Client: The target is the pyrin domain of human NACHT, LRR and PYD domains-containing protein 6: MDQPEAPCSSTGPRLAVARELLLAALEELSQEQLKRFRHKLRDVGPDGRSIPWGRLERADAVDLAEQLAQFYGPEPALEVARKTLKRADARDVAAQLQERRLQ

The starting nanobody, numbered sequentially, is: EVQLVESGGGVVQPGGSLRLSCAASGFEDDDDMEYWYRQAAGIERELIASIQHGIPPHYADSVKGRFTISRDNSENTMYLQMNSLRAEDTGLYYCVKLGDDDNDDDDFFWVWGQGTLVTVSS

Predicted starting complex, target first:
């Protein structure tokens, strides 16, 4: 591996990977599914905070990927998205997201 | 009724080891991501490790190389092996999972164990 020995954070690259995976999944959604996704987002994170509706109401796929990754952090954002995709009637997209995470 | 039960916390000297366990019951899916969080005094809860079937484990930089997360699928139990413990590792350790039943109308919610206290002091 080419990672330096210094304790530089792995959060930045992991955050970027999470955003990329989220965006790829959210871009698969129809406008109806994306609307449903915004409404179905669970509003409680692992730290008890939620994304304000004002940030979600007009969010496109790019905005949502950024909001999820920043708000929940890389790993929790991916799991929240996976669960929300299933509830937004996009189980095939949820499965694809999980498959990409395995790679 | 979903449940996460932690065990294995205790008092240990710097450089010592502890193994934490998290027994899960009542969850519908076996392939959900499971997490260890810790909370030290004056600090917000910190994600320290996560595991999911088929995905390599993730570790926070602060514990990488010292802690190992693992899972016994037959016992539905997650473990955290903590080696080379430092005073900074003192805190409440929680296992965490995002749960739902597989009903499209049901909400999902974060499930937390009660926490197990790890104290590292000389």
């Amino acid at each position: 591996m080419d990672q330096p020995e210094a304790p530089c954070s792995s959060t930045g690259p992991r955050l970027a990977v999470a955003r990329e995976l989220l965006l790829a999944a959210l871009e698969e959604l129809s406008q109806e599914q994306l609307k449903r996704f915004r409404h179905k987002l669970r509003d409680v994170g692992p730290d008890g905070r939620s994304i304000p509706w004002g940030r979600l109401e007009r969010a496109d796929a790019v905005d949502l990927a950024e909001q999820l990754a920043q708000f929940y952090g890389p790993e929790p954002a991916l799991e929240v998205a996976r669960k929300t995709l299933k509830r937004a009637d996009a189980r095939d997209v949820a499965a694809q997201l999980q498959e990409r995470r395995l790679q | 009724e979903v449940q996460l039960v932690e065990s294995g916390g205790g008092v240990v000297q710097p450089g010592g080891s502890l193994r934490l366990s998290c027994a899960a019951s009542g969850f519908e899916d076996d392939d959900d991501m499971e997490y260890w969080y810790r909370q030290a005094a004056g600090i917000e809860r910190e994600l320290i490790a996560s595991i999911q079937h088929g995905i390599p484990p993730h570790y926070a930089d602060s514990v990488k190389g010292r802690f190992t997360i693992s899972r016994d699928n037959s016992e539905n139990t997650m473990y955290l092996q903590m080696n080379s413990l430092r005073a900074e590792d003192t805190g409440l350790y929680y296992c965490v999972k995002l749960g739902d039943d597989d009903n499209d109308d049901d909400d999902f919610f974060w499930v937390w164990g009660q926490g197990t206290l790890v104290t590292v002091s000389s």

Consultant: Every structure and binding outcome here is computed, not measured.

Client: What about I55L, L98I, D102E and D107K? Binder Ile55 touches target Arg101 and Leu102, Leu98 meets target Glu79, Val80 and Lys83, Asp102 has no steady partner, and Asp107 salt-bridges target Arg42.

Consultant: Predicted affinity falls, so the start remains the parent. No reliable pose emerges to explain why.

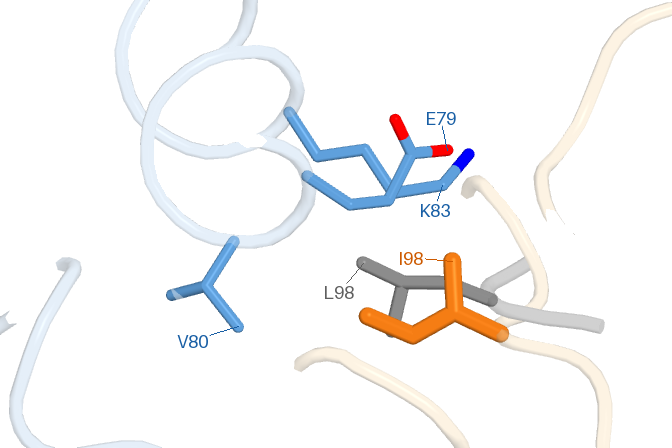
L98I beside target Glu79, Val80 and Lys83, with the old side chain gray, the new orange and the target blue. In every panel, a dashed line is a polar contact in that particular model; the description keeps to bonds found in a majority of the models.

Client: And L98I with H58Q? Binder His58 hydrogen-bonds to target Arg14 and touches target Glu75.

Consultant: Predicted affinity rises, making this the parent. Gln58 keeps only target Glu75, while Ile98 keeps target Glu79 and Lys83. Binder Trp110 gains target Tyr72, so neighboring packing may improve, through either mutation.

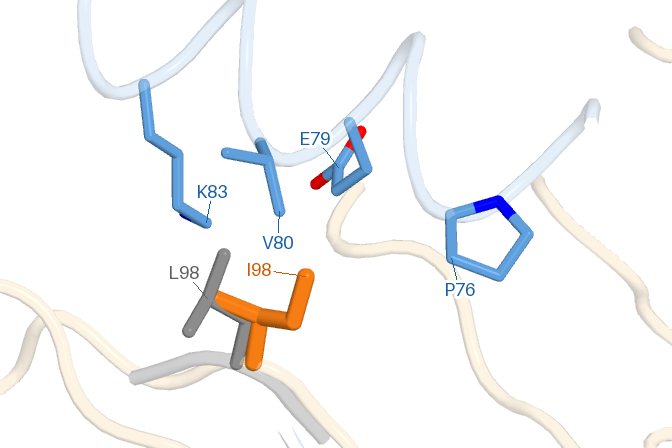
L98I with target Pro76, Glu79, Val80 and Lys83.

Client: What of I55L, D107K, F108I and W110F? Ile55 touches target Arg101 and Leu102, and Asp107 now sits near target Asp43. Phe108 contacts target Val80, Lys83 and Thr84. Trp110 hydrogen-bonds to target Val44's backbone and contacts target Gly45, Pro46, Tyr72 and Val80.

Consultant: Predicted affinity rises sharply, and all four carry forward. In a shifted pose, Ile108 forms backbone hydrogen bonds with target Asp43 and Gly45. Phe110's backbone also bonds to that glycine, while the residue nestles against target Arg49, Tyr72, Pro76 and Val80. Leu55 retains target Leu102, and Lys107 makes little contact. Backbone pairing and reduced charge repulsion may both help, but no mutation is isolated.

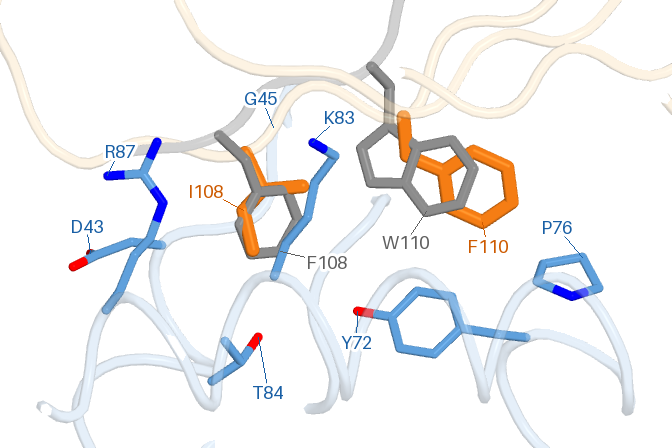
W110F and F108I with target Asp43, Gly45, Tyr72, Pro76 and Lys83.

Client: How about D31E, G99T, D105P and F109Y? Binder Asp31 salt-bridges target Arg82, Lys83 and Lys86. The others graze target Lys83, Arg87 and Gly45, respectively.

Consultant: The parent stays, because predicted affinity falls. The pose moves, Glu31 lacks those bridges, and binder Ile108 loses its bond to target Asp43. Thr99, Pro105 and Tyr109 offer little contact, probably too little to compensate.

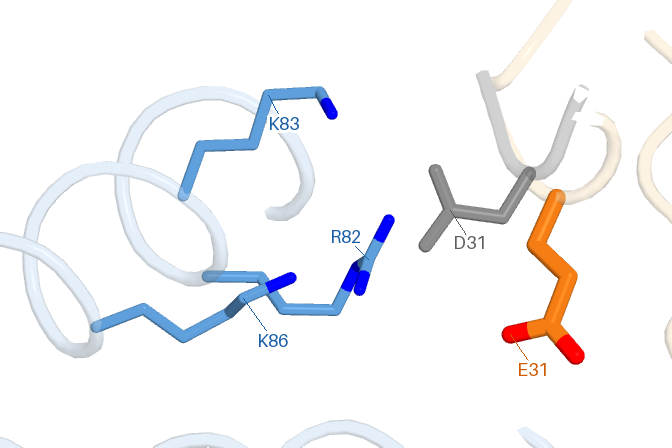
D31E with target Arg82, Lys83 and Lys86.

Client: And M33P, G99V and D105P? Binder Met33 rests on target Glu79, while Gly99 and Asp105 skim target Lys83 and Arg87.

Consultant: This design becomes the parent as predicted affinity rises. Pro33 keeps target Glu79, Val99 remains peripheral, and Pro105's backbone hydrogen-bonds to target Arg87. The pose shifts, bringing binder Tyr35 and Leu47 onto target Pro76 but costing binder Asp31 salt bridges. These less flexible residues may together steady the loops.

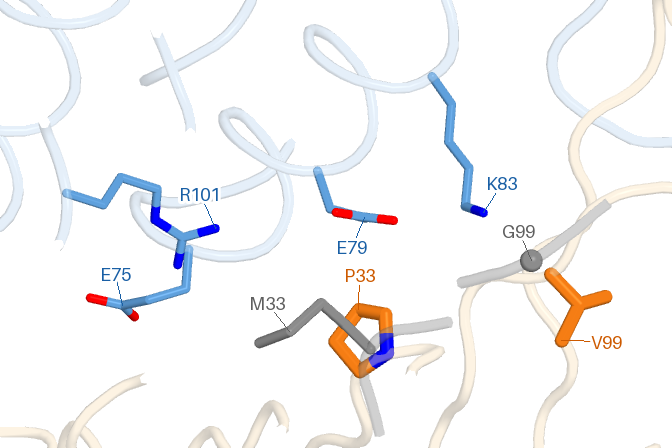
M33P and G99V with target Glu75, Glu79, Lys83 and Arg101.

Client: What do D32Y and I108L do? Binder Asp32 bridges to target Lys83 but lies near like-charged target Glu79. Ile108 pairs with the backbone of target Asp43 and Gly45.

Consultant: Predicted affinity falls steeply, and both are dropped. Tyr32 touches target Glu79 without the salt bridge, and Leu108 bonds to target Val44 instead. Lost charge attraction or altered backbone pairing could be responsible.

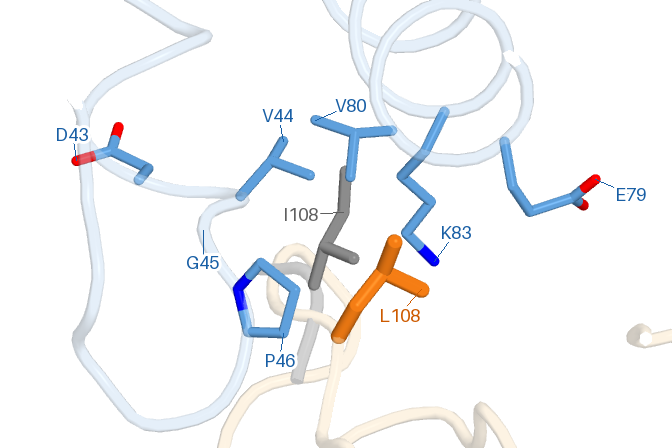
I108L with target Asp43, Val44, Gly45, Pro46, Val80 and Lys83.

Client: And I98E with F110M? Ile98 lies against target Pro76, Glu79 and Lys83, and Phe110 against target Val44, Tyr72, Pro76 and Val80.

Consultant: There is a large fall in predicted affinity, so the parent stands. The pose is uncertain, but an acid beside target Glu79 and the loss of an aromatic ring are both plausible costs.

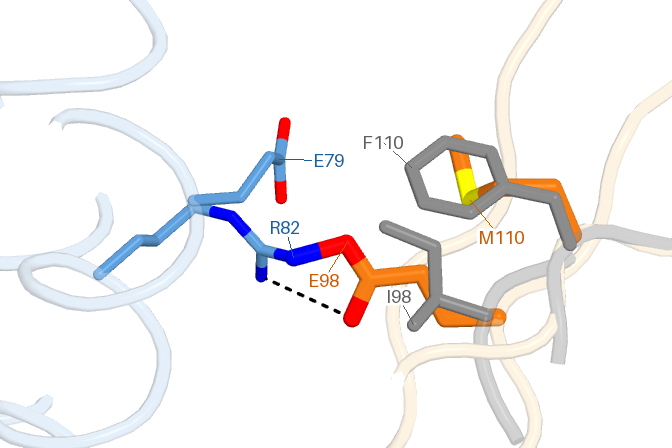
I98E and F110M near target Glu79 and Arg82, with the old binder overlaid on the new pose.

Client: What about F110W alone, on that same hydrophobic patch?

Consultant: Predicted affinity holds about level, and Phe110 stays. Trp110 contacts target Gly45, Pro46, Tyr72 and Pro76. Either ring seems adequate, suggesting that W110F alone does not explain the earlier jump.

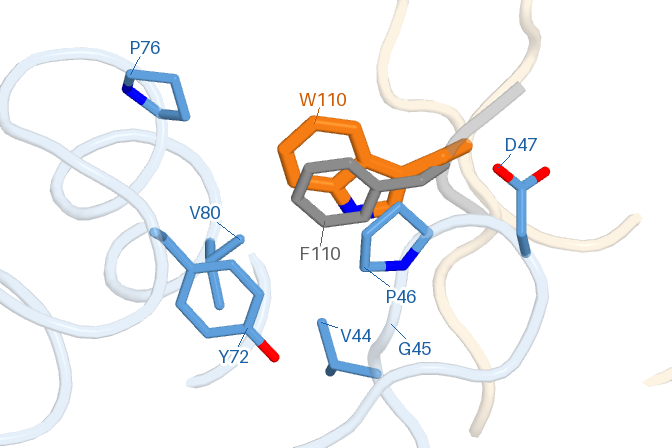
F110W with target Val44, Gly45, Pro46, Tyr72, Pro76 and Val80.

Client: How do P33A, N103H, I108V and F109Y fare? Pro33 touches target Glu79, and Asn103 has no stable contact. Ile108 meets target Val44, Lys83 and Arg87, and Phe109 covers target Gly45 and Pro46.

Consultant: Predicted affinity hardly moves, so none is kept. Ala33 retains target Glu79, Tyr109 retains target Pro46, and His103 stays free. Val108 packs less but preserves the backbone bonds to target Asp43 and Gly45, perhaps because beta-branched valine, like isoleucine, favors an extended backbone.

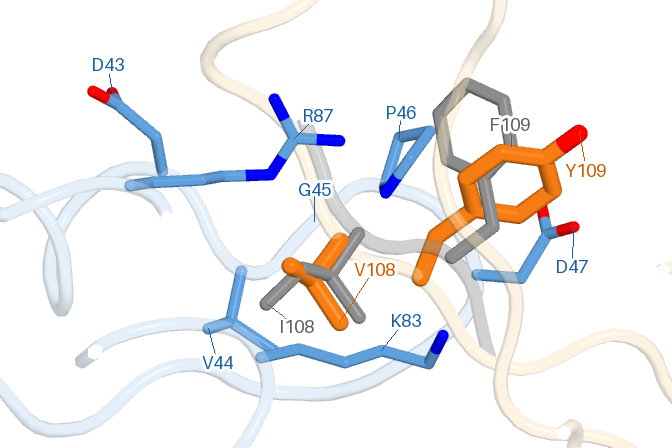
I108V and F109Y with target Asp43, Gly45, Pro46 and Lys83.

Client: And G54I, where the glycine just brushes target Leu102?

Consultant: Predicted affinity is about the same, leaving the parent in place. Ile54 leans on that leucine, but the extra contact apparently adds little.

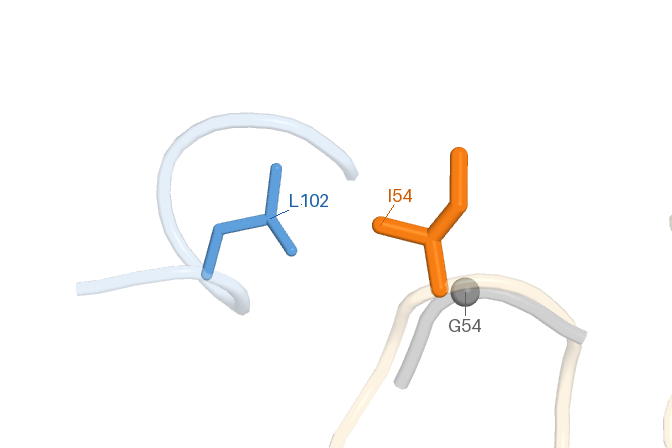
G54I beside target Leu102.

Client: What does F110N do to the ring's site against target Val44, Tyr72, Pro76 and Val80?

Consultant: Predicted affinity falls heavily, and Phe110 remains. No dependable pose is found, but this single mutation shows that the position matters. A small polar amide probably cannot cover the hydrophobic patch.

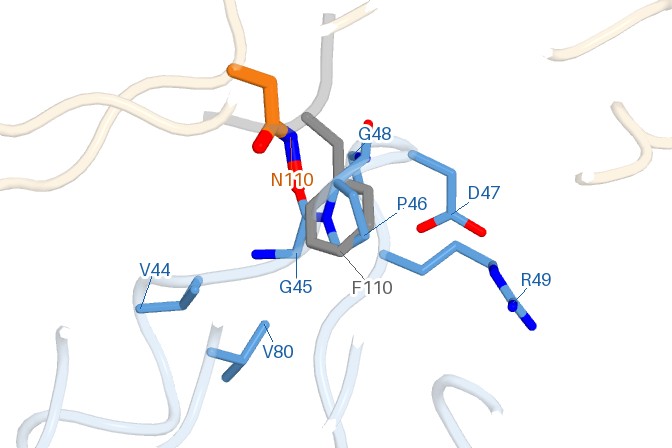
F110N with target Val44 through Arg49 and Val80.

Client: And P33A with F110W, changing the contacts to target Glu79 and that patch?

Consultant: With predicted affinity essentially unchanged, the parent stays. Ala33 still touches target Glu79, and Trp110 meets target Gly48, Tyr72 and Pro76, so both seem workable substitutes.

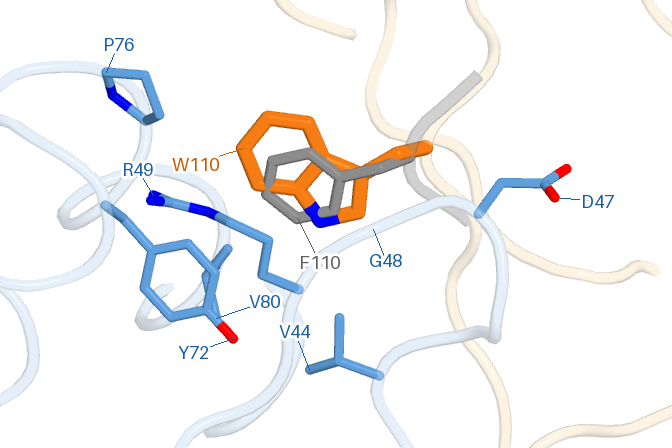
F110W with target Val44, Gly48, Tyr72, Pro76 and Val80.

Client: What about D30I? Binder Asp30 has no lasting target contact.

Consultant: Predicted affinity rises slightly, and Ile30 joins the parent. It has no steady partner either. Binder Gln52 gains a hydrogen bond to target Gln98, but no direct contact explains the result.

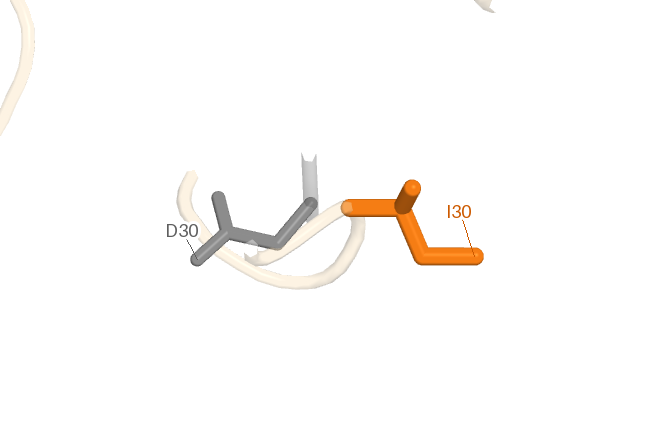
D30I, with no target residue close enough to draw.

Client: And Q58Y, Y59W, D106S and F110W? Gln58 touches target Glu75, Tyr59's backbone bonds to target Arg14, Asp106 salt-bridges target Lys40, and Phe110 covers the hydrophobic patch.

Consultant: Here predicted affinity falls, and the set is discarded. Tyr58 reaches target Arg14, Pro74 and Glu75, and Trp110 meets target Gly48, Tyr72 and Val80. Trp59 and Ser106 make only glancing contact, and binder Ser50 loses its hydrogen bond to target Glu75. Together, the polar losses may outweigh the new contacts.

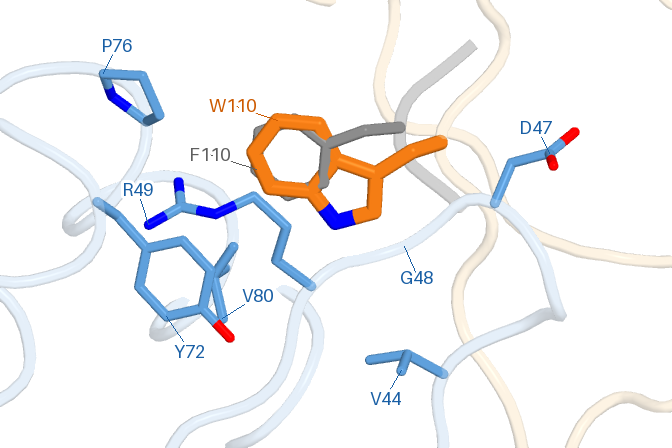
F110W near target Val44, Gly48, Tyr72 and Val80.

Client: What if D106K accompanies F110W, reversing the charge facing target Lys40?

Consultant: Predicted affinity stays roughly even, so the parent is retained. Lys106 contacts target Arg87, including through a backbone hydrogen bond, though it nears like-charged target Arg91. Trp110 covers the patch. The bridge to target Lys40 therefore looks replaceable.

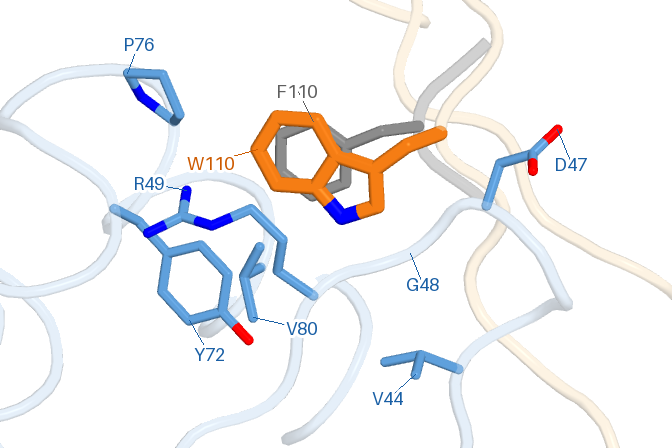
F110W among target Gly48, Tyr72, Pro76 and Val80.

Client: And Y35W? Binder Tyr35 sits against target Glu75 and Pro76.

Consultant: Predicted affinity falls, so tyrosine stays. Trp35 additionally touches target Glu79, but binder Gln52 loses its hydrogen bond to that residue, and binder Asp32 loses its bridge to target Lys83. The bulkier ring may disturb its neighbors.

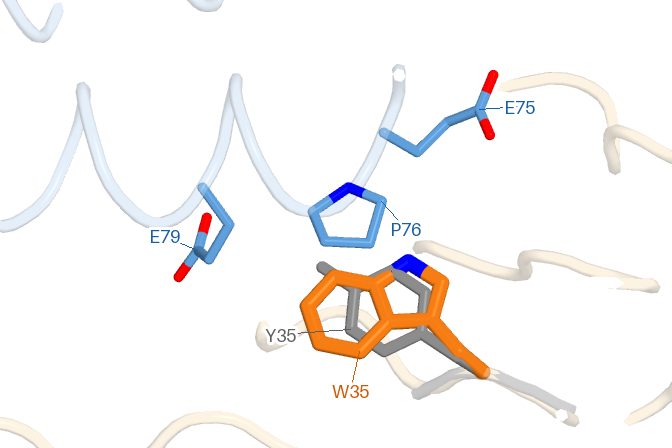
Y35W with target Glu75, Pro76 and Glu79.

Client: Which design is best overall?

Consultant: The parent carrying D30I, M33P, I55L, H58Q, L98I, G99V, D105P, D107K, F108I and W110F has a confidently modelled interface and far higher predicted affinity than the start: EVQLVESGGGVVQPGGSLRLSCAASGFEDIDDPEYWYRQAAGIERELIASIQHGLPPQYADSVKGRFTISRDNSENTMYLQMNSLRAEDTGLYYCVKIVDDDNDPDKIFFVWGQGTLVTVSS

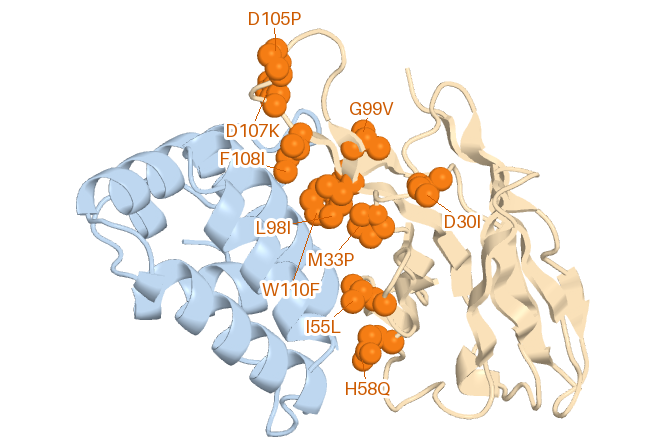
The final complex, with the target pale blue, the binder pale orange and mutated side chains as orange spheres.

Client: What does this target want from a binder?

Consultant: The predictions favor an aromatic residue, phenylalanine or tryptophan, at binder position 110, over the patch around target Tyr72, Pro76 and Val80. They also favor isoleucine or valine at 108, pairing backbones with target Asp43 and Gly45, and isoleucine at 98, though that evidence comes from combined mutations.

Around this core, the favored design places Tyr35 on target Glu75 and Pro76, proline or alanine at 33 on target Glu79, and acidic Asp32 and Asp100 by target Lys83. Binder Ser50 and Gln52 supply hydrogen bonds to target Glu75 and Glu79.

The predictions argue against a small polar residue at binder position 110 and tryptophan at 35. Less certainly, they disfavor an acid at 98, and tyrosine at 32 combined with leucine at 108.